# Fitting an antibody to a bacterial cyclic nucleotide-binding domain

The covered surface consists mostly of loops, edged by strands and helices, and mixes acidic, basic and nonpolar side chains. It belongs to a bacterial cyclic nucleotide-binding domain-containing protein, and the binder is an antibody Fv.

Target: MVEIDPFLILEEEEYEDGDVILKEGTSTDWIYIILEGRVRIQKSTPKGVVSITTLGEERVVGEMAFLEKGKVPRAASAVALGYVRLGVLDHDKLTKEYDSLSPVFKKLILTLVRRLRYVTDAAVRFITKQ

Starting design: VH: EVQLVQSGAEVKKPGESLRISCKGSGYKFTRYSIEWVRQMPGKGLEWMGDINLSYSRTNYSPSFQGHVTISADKSISTAYLQWSSLKASDTAMYYCAREDEKNGRAFEYWGQGTLVTVSS VL: DIVMTQTPLSLPVTPGEPASISCKSSQSLLFPGSNINFLTWYLQKPGQSPQLLIYWASKRASGVPDRFSGSGSGTDFTLKISRVEAEDVGVYYCQNTLGNTFTFGQGTKLEIK

Predicted complex (target, then binder):
Amino acid sequence: MVEIDPFLILEEEEYEDGDVILKEGTSTDWIYIILEGRVRIQKSTPKGVVSITTLGEERVVGEMAFLEKGKVPRAASAVALGYVRLGVLDHDKLTKEYDSLSPVFKKLILTLVRRLRYVTDAAVRFITKQ
Amino acid sequence: EVQLVQSGAEVKKPGESLRISCKGSGYKFTRYSIEWVRQMPGKGLEWMGDINLSYSRTNYSPSFQGHVTISADKSISTAYLQWSSLKASDTAMYYCAREDEKNGRAFEYWGQGTLVTVSS
Amino acid sequence: DIVMTQTPLSLPVTPGEPASISCKSSQSLLFPGSNINFLTWYLQKPGQSPQLLIYWASKRASGVPDRFSGSGSGTDFTLKISRVEAEDVGVYYCQNTLGNTFTFGQGTKLEIK
């Protein structure tokens, strides 16, 4: 289990089955950690909604928009599977830590984020081909 | 219960400075950008710019870059639109707006508007 | 900046008849890797702040009557009102909500003949 410093959690939020935690295409850049339950990551396509993956406890949700500084709309939706409890991470503390990284390390992180976005898009295209 | 409440109407002379405000309530103020929109008398809507309150980052429409300043005071949940030297052509209605959490960058919430009149 | 062009700029309509407004963008509003077009429609009734009608080109906002519908993709978009009512009078705006700037069309003033 990966433990998060409790001082990084500003508050907790609770969700019921099917609740949309994060919506694809929005400008928000807040980031969460799953304290309890499971969250489905999904993406809208012309052929319907496609499930990308399911995240469980200790996993982070919303990191891509945060790392991209809210400049890119959210790539996917996050939906509660059953009861979910999330920790809302301290955006100011995380931003300060990210901004203190060397320029090379920031570039490395953004390279990984862009590659993940590319692979996710490719996987969705593969799943939805007939 | 999301509300955006703007400061009252202003009557000013050319060359004077002005700051108008937009106070957000009923939501976590720093989670959303505040958008500014101008509407000149009898004219359409013009997006002026915004401030991302998470990163304190401003973006301006090219038409307004260098002509106005967008800022905020997070401690009182208030965004500002400011001129250092007003012109008669700044006479307009000014709206603040915020996107909805779920409506894909659409401006769901609007302030009531602040009428600014600049005349000699 | 993405330029948004609306036609017509003035639209007189007989009550009960359909209305259609065109909006064209200078660049595609389709978000890469998705079927989401970042095109938004608003109505500004006389003396009021704008109100949201349609987002993502075709999704009605909460409380918007089903006589309003949006369609289109890429650079060409249409707002339709199947049966115009007196309360529909006002100025309709399309808006680009893709990228870092959120430019509006010029507006289409809908009036009752």

Numbering runs sequentially along each chain. All structures and binding effects here, however plausible, are computed predictions rather than measurements. Each variant is compared with the working design, the best so far.

## Variant 1

What happens with alanine in place of both light-chain Gly33 and Asn100?

Result: Predicted affinity falls sharply, and no reliable pose emerges. Gly33 only grazes target Lys43 and Asp121, and Asn100 target Lys71, so contacts do not explain the loss. Loop shape may matter.

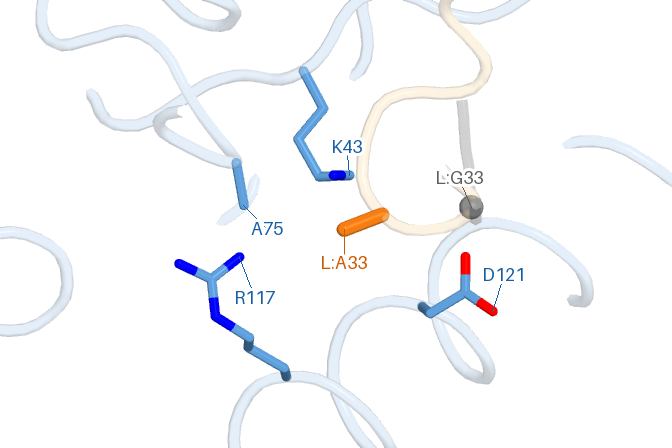
Alanine in place of light-chain Gly33 near Lys43 and Asp121, with the old side chain gray, the new orange and target residues blue. These views use one predicted model apiece and draw its polar contacts as dashes; a bond that most other predictions lack is treated as absent in the text.

## Variant 2

How does the design fare with glutamate in place of heavy-chain Lys102 and leucine in place of light-chain Phe38?

Result: The modelled interface deteriorates badly, leaving the pose uncertain. Lys102 hardly reaches target Lys23, but Phe38 rests on target Gly25 and Pro73. Leucine may cover that patch less well than a flat ring.

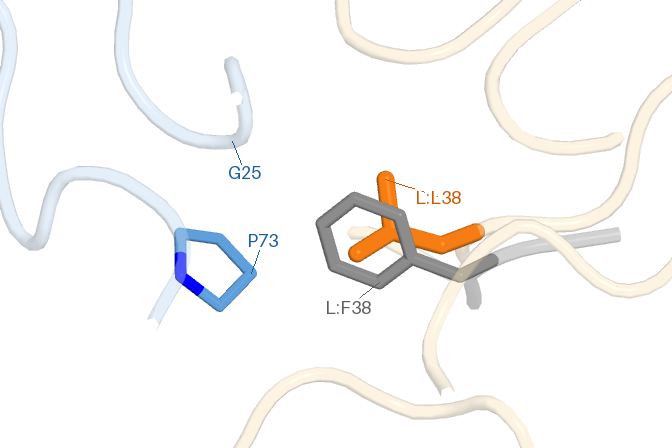
Leucine in place of light-chain Phe38, with target Gly25 and Pro73.

## Variant 3

What follows from lysine in place of both heavy-chain Tyr55 and light-chain Ser34?

Result: The pair is expected to reduce affinity greatly, and no dependable pose is found. Tyr55 lies against target Asp29, Lys69, His91 and Thr95 and hydrogen-bonds to the Phe66 backbone, while Ser34 just brushes target Glu24. A positive charge at 55 may repel target Lys69.

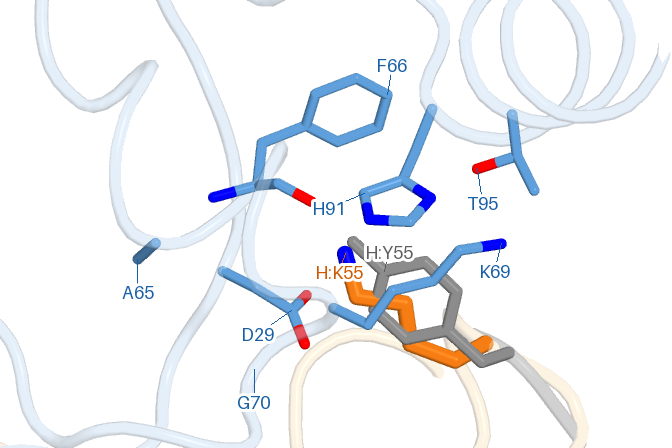
Lysine in place of heavy-chain Tyr55, overlaid on the earlier pose near target Asp29, Lys69 and His91.

## Variant 4

What about asparagine in place of heavy-chain Ser54 and leucine in place of heavy-chain Tyr55?

Result: Predicted affinity falls steeply, with no settled placement. Ser54 hydrogen-bonds to target Asp29 and touches His91. Asparagine might crowd that spot, and leucine offers no polar group to the charged surroundings of position 55.

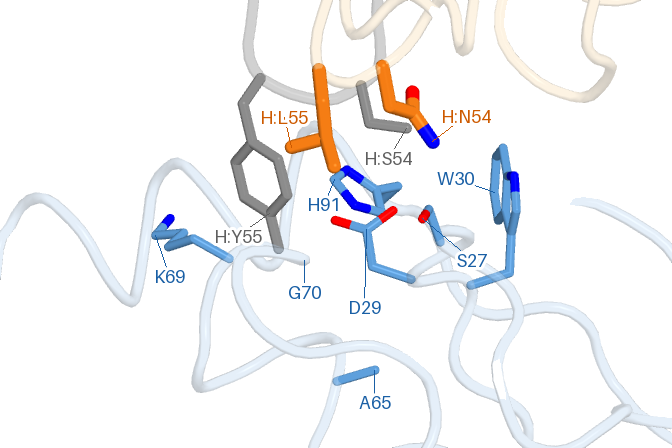
Asparagine and leucine in place of heavy-chain Ser54 and Tyr55, near target Asp29, Lys69 and His91.

## Variant 5

What comes of valine in place of heavy-chain Thr30 and alanine in place of heavy-chain Ser33?

Result: The modelled interface improves, and this becomes the working design. Valine packs against target Trp30, which threonine only skims, and heavy-chain Arg105 gains contact with target Gly25. Position 33 makes no lasting contact either way. Exchanging a hydroxyl for a methyl plausibly suits the tryptophan ring, though neither mutation is tested alone.

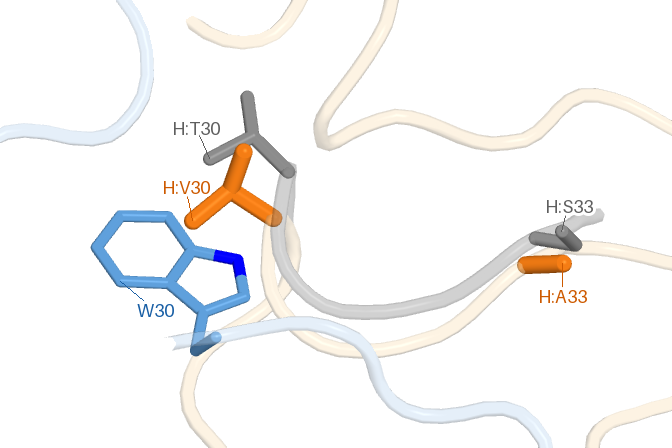
Valine and alanine in place of heavy-chain Thr30 and Ser33, with target Trp30.

## Variant 6

What is the effect of isoleucine in place of heavy-chain Val30 and proline in place of heavy-chain Leu53?

Result: Predicted affinity falls a long way. Isoleucine still meets target Trp30, and position 53 stays out of steady contact. However, heavy-chain Ser54 loses hydrogen bonds to target Asp29 and Trp30, and heavy-chain Tyr55 trades its bond to the target Phe66 backbone for one to Asp29. Proline may be reshaping the loop.

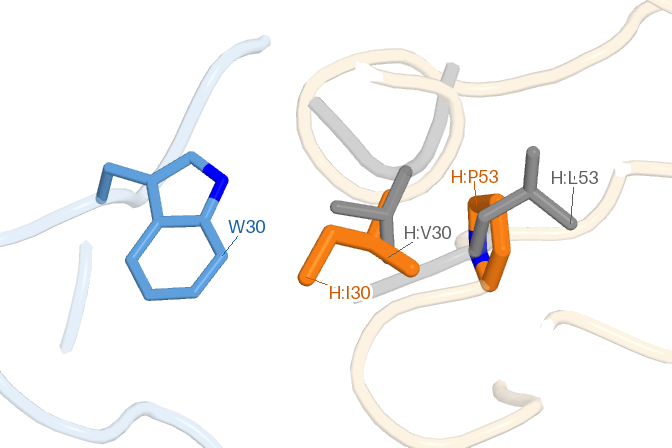
Isoleucine and proline in place of heavy-chain Val30 and Leu53, with target Trp30.

## Variant 7

What happens with glutamate in place of heavy-chain Tyr55 and leucine in place of heavy-chain Arg105?

Result: The modelled interface deteriorates severely, and no trustworthy pose remains. Besides giving up the tyrosine's contacts, the variant removes an arginine that lies along target Gly25, Thr26 and Pro73 and hydrogen-bonds to Ser27. Leucine cannot supply that bond, which may contribute.

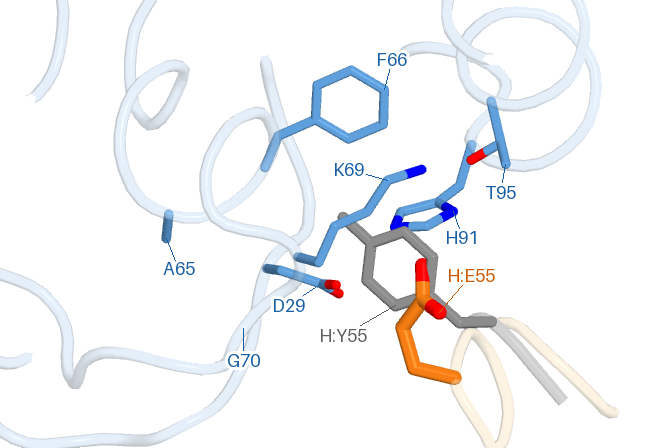
Glutamate in place of heavy-chain Tyr55, near target Asp29, Lys69, His91 and Thr95.

## Variant 8

How about glycine in place of heavy-chain Arg57 and aspartate in place of light-chain Ser34?

Result: Together they are expected to reduce affinity markedly, with the pose unresolved. Arg57 hydrogen-bonds to the target Lys69 backbone and leans on Lys71, using a side chain that glycine lacks. Ser34 only skirts target Glu24 and Lys43.

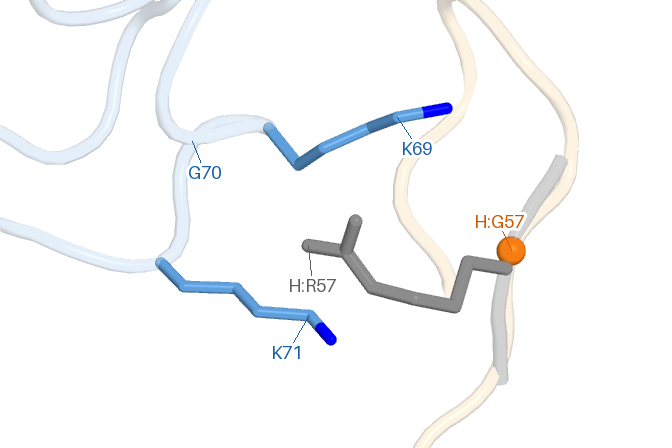
Glycine in place of heavy-chain Arg57, overlaid on the earlier pose beside target Lys69 and Lys71.

## Variant 9

What do serine in place of heavy-chain Arg31 and tyrosine in place of heavy-chain Arg57 do?

Result: Predicted affinity falls heavily, and the binder finds no convincing position. Arg31 forms salt bridges with target Glu11 and Glu13, packs against Trp30 and hydrogen-bonds to target Tyr32. Serine is short and uncharged, and tyrosine may not reproduce the backbone bond made by Arg57.

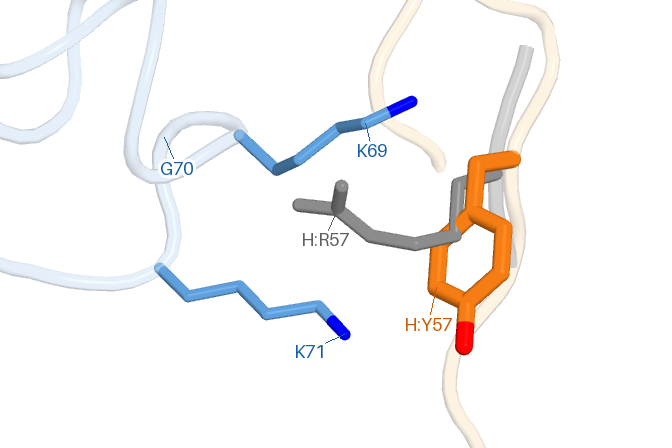
Tyrosine in place of heavy-chain Arg57, overlaid on the earlier pose beside target Lys69 and Lys71.

## Variant 10

What follows from tryptophan in place of heavy-chain Ala33 and aspartate in place of heavy-chain Tyr55?

Result: Predicted affinity rises, making this the working design. Unlike alanine, tryptophan reaches target Ser27 and Lys71, packing against both and hydrogen-bonding to the Ser27 backbone. Aspartate forms a salt bridge with target Lys69 and keeps contact with His91 and Thr95. Heavy-chain Glu35 and Asp50 gain salt bridges to target Lys71.

These gains apparently outweigh the costs, including lost hydrogen bonds to target Phe66 and Asp29 and two like-charge pairs: Asp55 near target Asp29, and heavy-chain Arg57 near target Lys69. The two mutations' contributions cannot be separated.

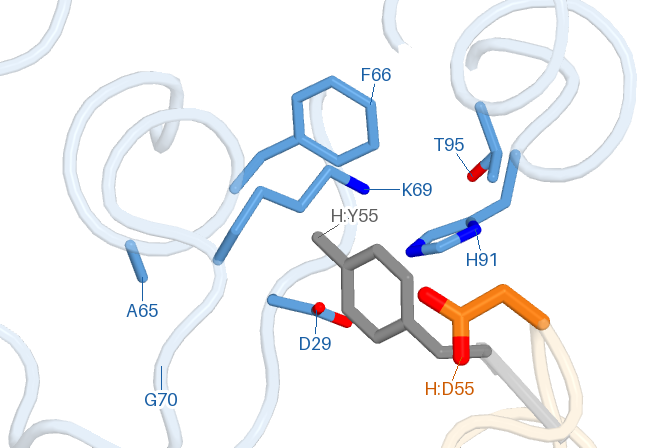
Aspartate in place of heavy-chain Tyr55, near target Asp29, Lys69, His91 and Thr95.

## Variant 11

What about phenylalanine in place of heavy-chain Arg105 and alanine in place of light-chain Ser34?

Result: The modelled interface deteriorates drastically, without a credible pose. Arg105 now hydrogen-bonds to both target Ser27 and the Lys71 backbone, whereas Ser34 scarcely meets target Lys43. Phenylalanine, like leucine, has no side-chain donor, suggesting that nonpolar bulk is insufficient at 105.

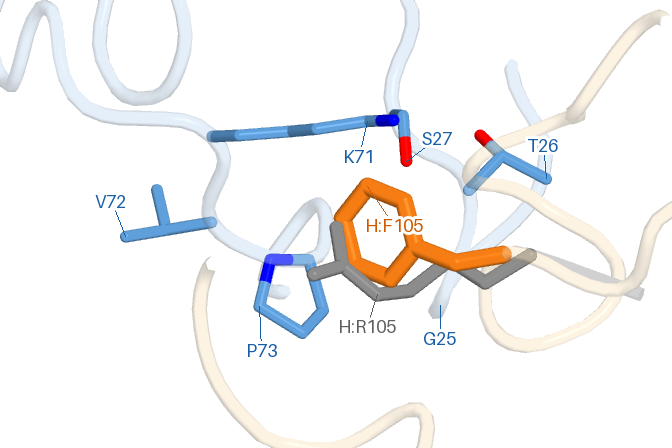
Phenylalanine in place of heavy-chain Arg105, overlaid on the earlier pose near target Ser27, Lys71 and Pro73.

## Variant 12

How does the design respond to threonine in place of heavy-chain Glu101 and tyrosine in place of light-chain Ser34?

Result: This combination is expected to reduce affinity. Position 101 stays at the fringe of target Lys23 and Thr26, and position 34 shifts its faint contact from target Lys43 to Ser44. Such marginal contacts leave the decline unexplained.

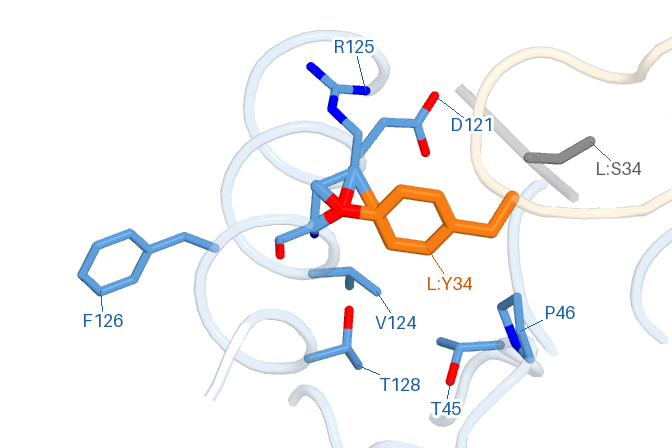
Tyrosine in place of light-chain Ser34 near target Thr45, Pro46 and Asp121, with the old binder overlaid on the new pose.

## Variant 13

What happens with proline in place of heavy-chain Trp33 and glutamate in place of heavy-chain Asp55?

Result: Predicted affinity falls substantially. Proline touches target Ser27 but loses the backbone hydrogen bond and the Lys71 contact. Glutamate keeps the salt bridge to target Lys69 but leaves Thr95. Although bonds to target Asp29 and Ser27 form elsewhere, heavy-chain Glu35 and Asp50 both release target Lys71, suggesting that the tryptophan helps organize that site.

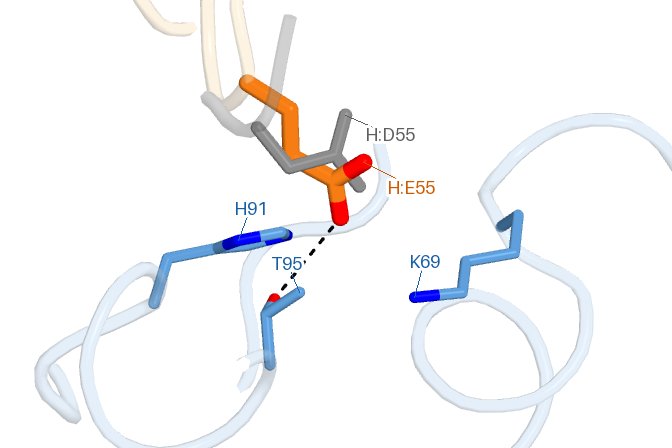
Glutamate in place of heavy-chain Asp55, with target Lys69, His91 and Thr95.

## Variant 14

What comes of tryptophan in place of heavy-chain Glu35 and arginine in place of light-chain Asn100?

Result: The modelled interface deteriorates greatly. Trp35 makes no persistent target contact, and the salt bridge from Glu35 to target Lys71 is gone. Heavy-chain Trp33 loses its packing and Asp50 its salt bridge with that lysine. Arg100 packs against it but brings a like charge. New hydrogen bonds to target His91 and Thr95 evidently do not compensate.

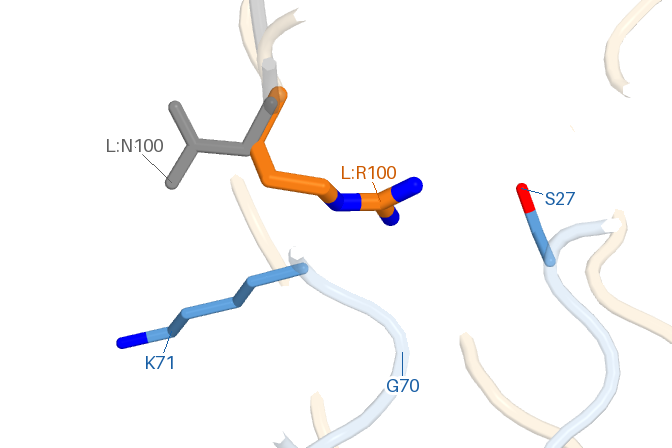
Arginine in place of light-chain Asn100, with target Ser27, Gly70 and Lys71.

## Variant 15

What is the effect of aspartate in place of heavy-chain Asn52 and tyrosine in place of light-chain Gly99?

Result: The mutations are expected to reduce affinity strongly. The hydrogen bond from Asn52 to target Asp29 gives way to two neighboring negative charges, a likely penalty with heavy-chain Asp55 already close. Tyr99, like glycine, only grazes target Lys71.

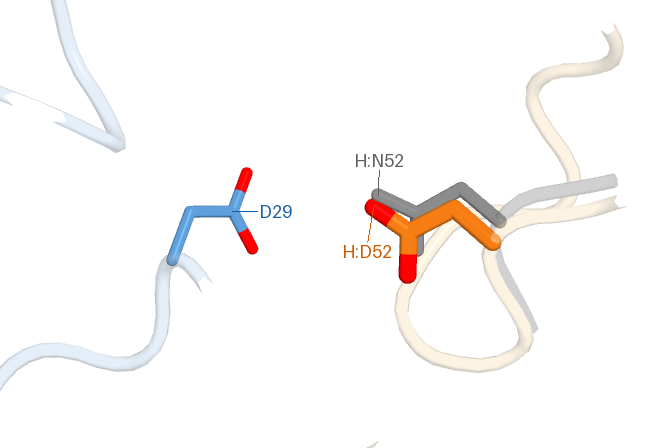
Aspartate in place of heavy-chain Asn52, beside target Asp29.

## What this target wants

Variant 10 is the best overall, with a confidently modelled interface and predicted affinity far above the start. It carries valine in place of heavy-chain Thr30, tryptophan in place of heavy-chain Ser33 and aspartate in place of heavy-chain Tyr55.

Final design: VH: EVQLVQSGAEVKKPGESLRISCKGSGYKFVRYWIEWVRQMPGKGLEWMGDINLSDSRTNYSPSFQGHVTISADKSISTAYLQWSSLKASDTAMYYCAREDEKNGRAFEYWGQGTLVTVSS VL: DIVMTQTPLSLPVTPGEPASISCKSSQSLLFPGSNINFLTWYLQKPGQSPQLLIYWASKRASGVPDRFSGSGSGTDFTLKISRVEAEDVGVYYCQNTLGNTFTFGQGTKLEIK

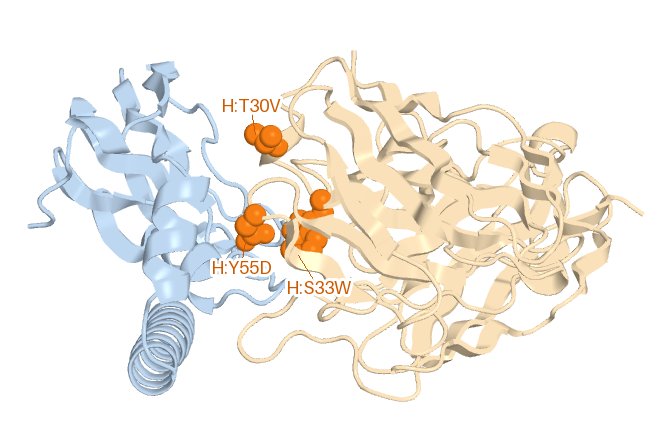
The final complex, with the target pale blue, the binder pale orange and side chains that differ from the start as orange spheres.

The predictions favor surrounding target Lys71 with heavy-chain Trp33 and the acidic Glu35, Asp50 and Glu99, while heavy-chain Asp55 pairs with target Lys69. They favor positive heavy-chain Lys28 and Arg31 opposite target Glu11 and Glu13, and nonpolar heavy-chain Val30 against target Trp30.

Hydrogen-bond donors suit heavy-chain positions 52, 57 and 105: asparagine for target Asp29, and arginines for the target Lys69 backbone and Ser27. Light-chain aromatics Phe31, Phe38 and Trp56 cover the patch formed by target Glu24, Gly25 and Pro73.

Because the mutations come in pairs, individual warnings are inferences. The predictions disfavor proline at heavy-chain 33 or 53, nonpolar replacements for heavy-chain Arg105, further negative charge beside target Asp29, and disruption of the acidic cluster around target Lys71.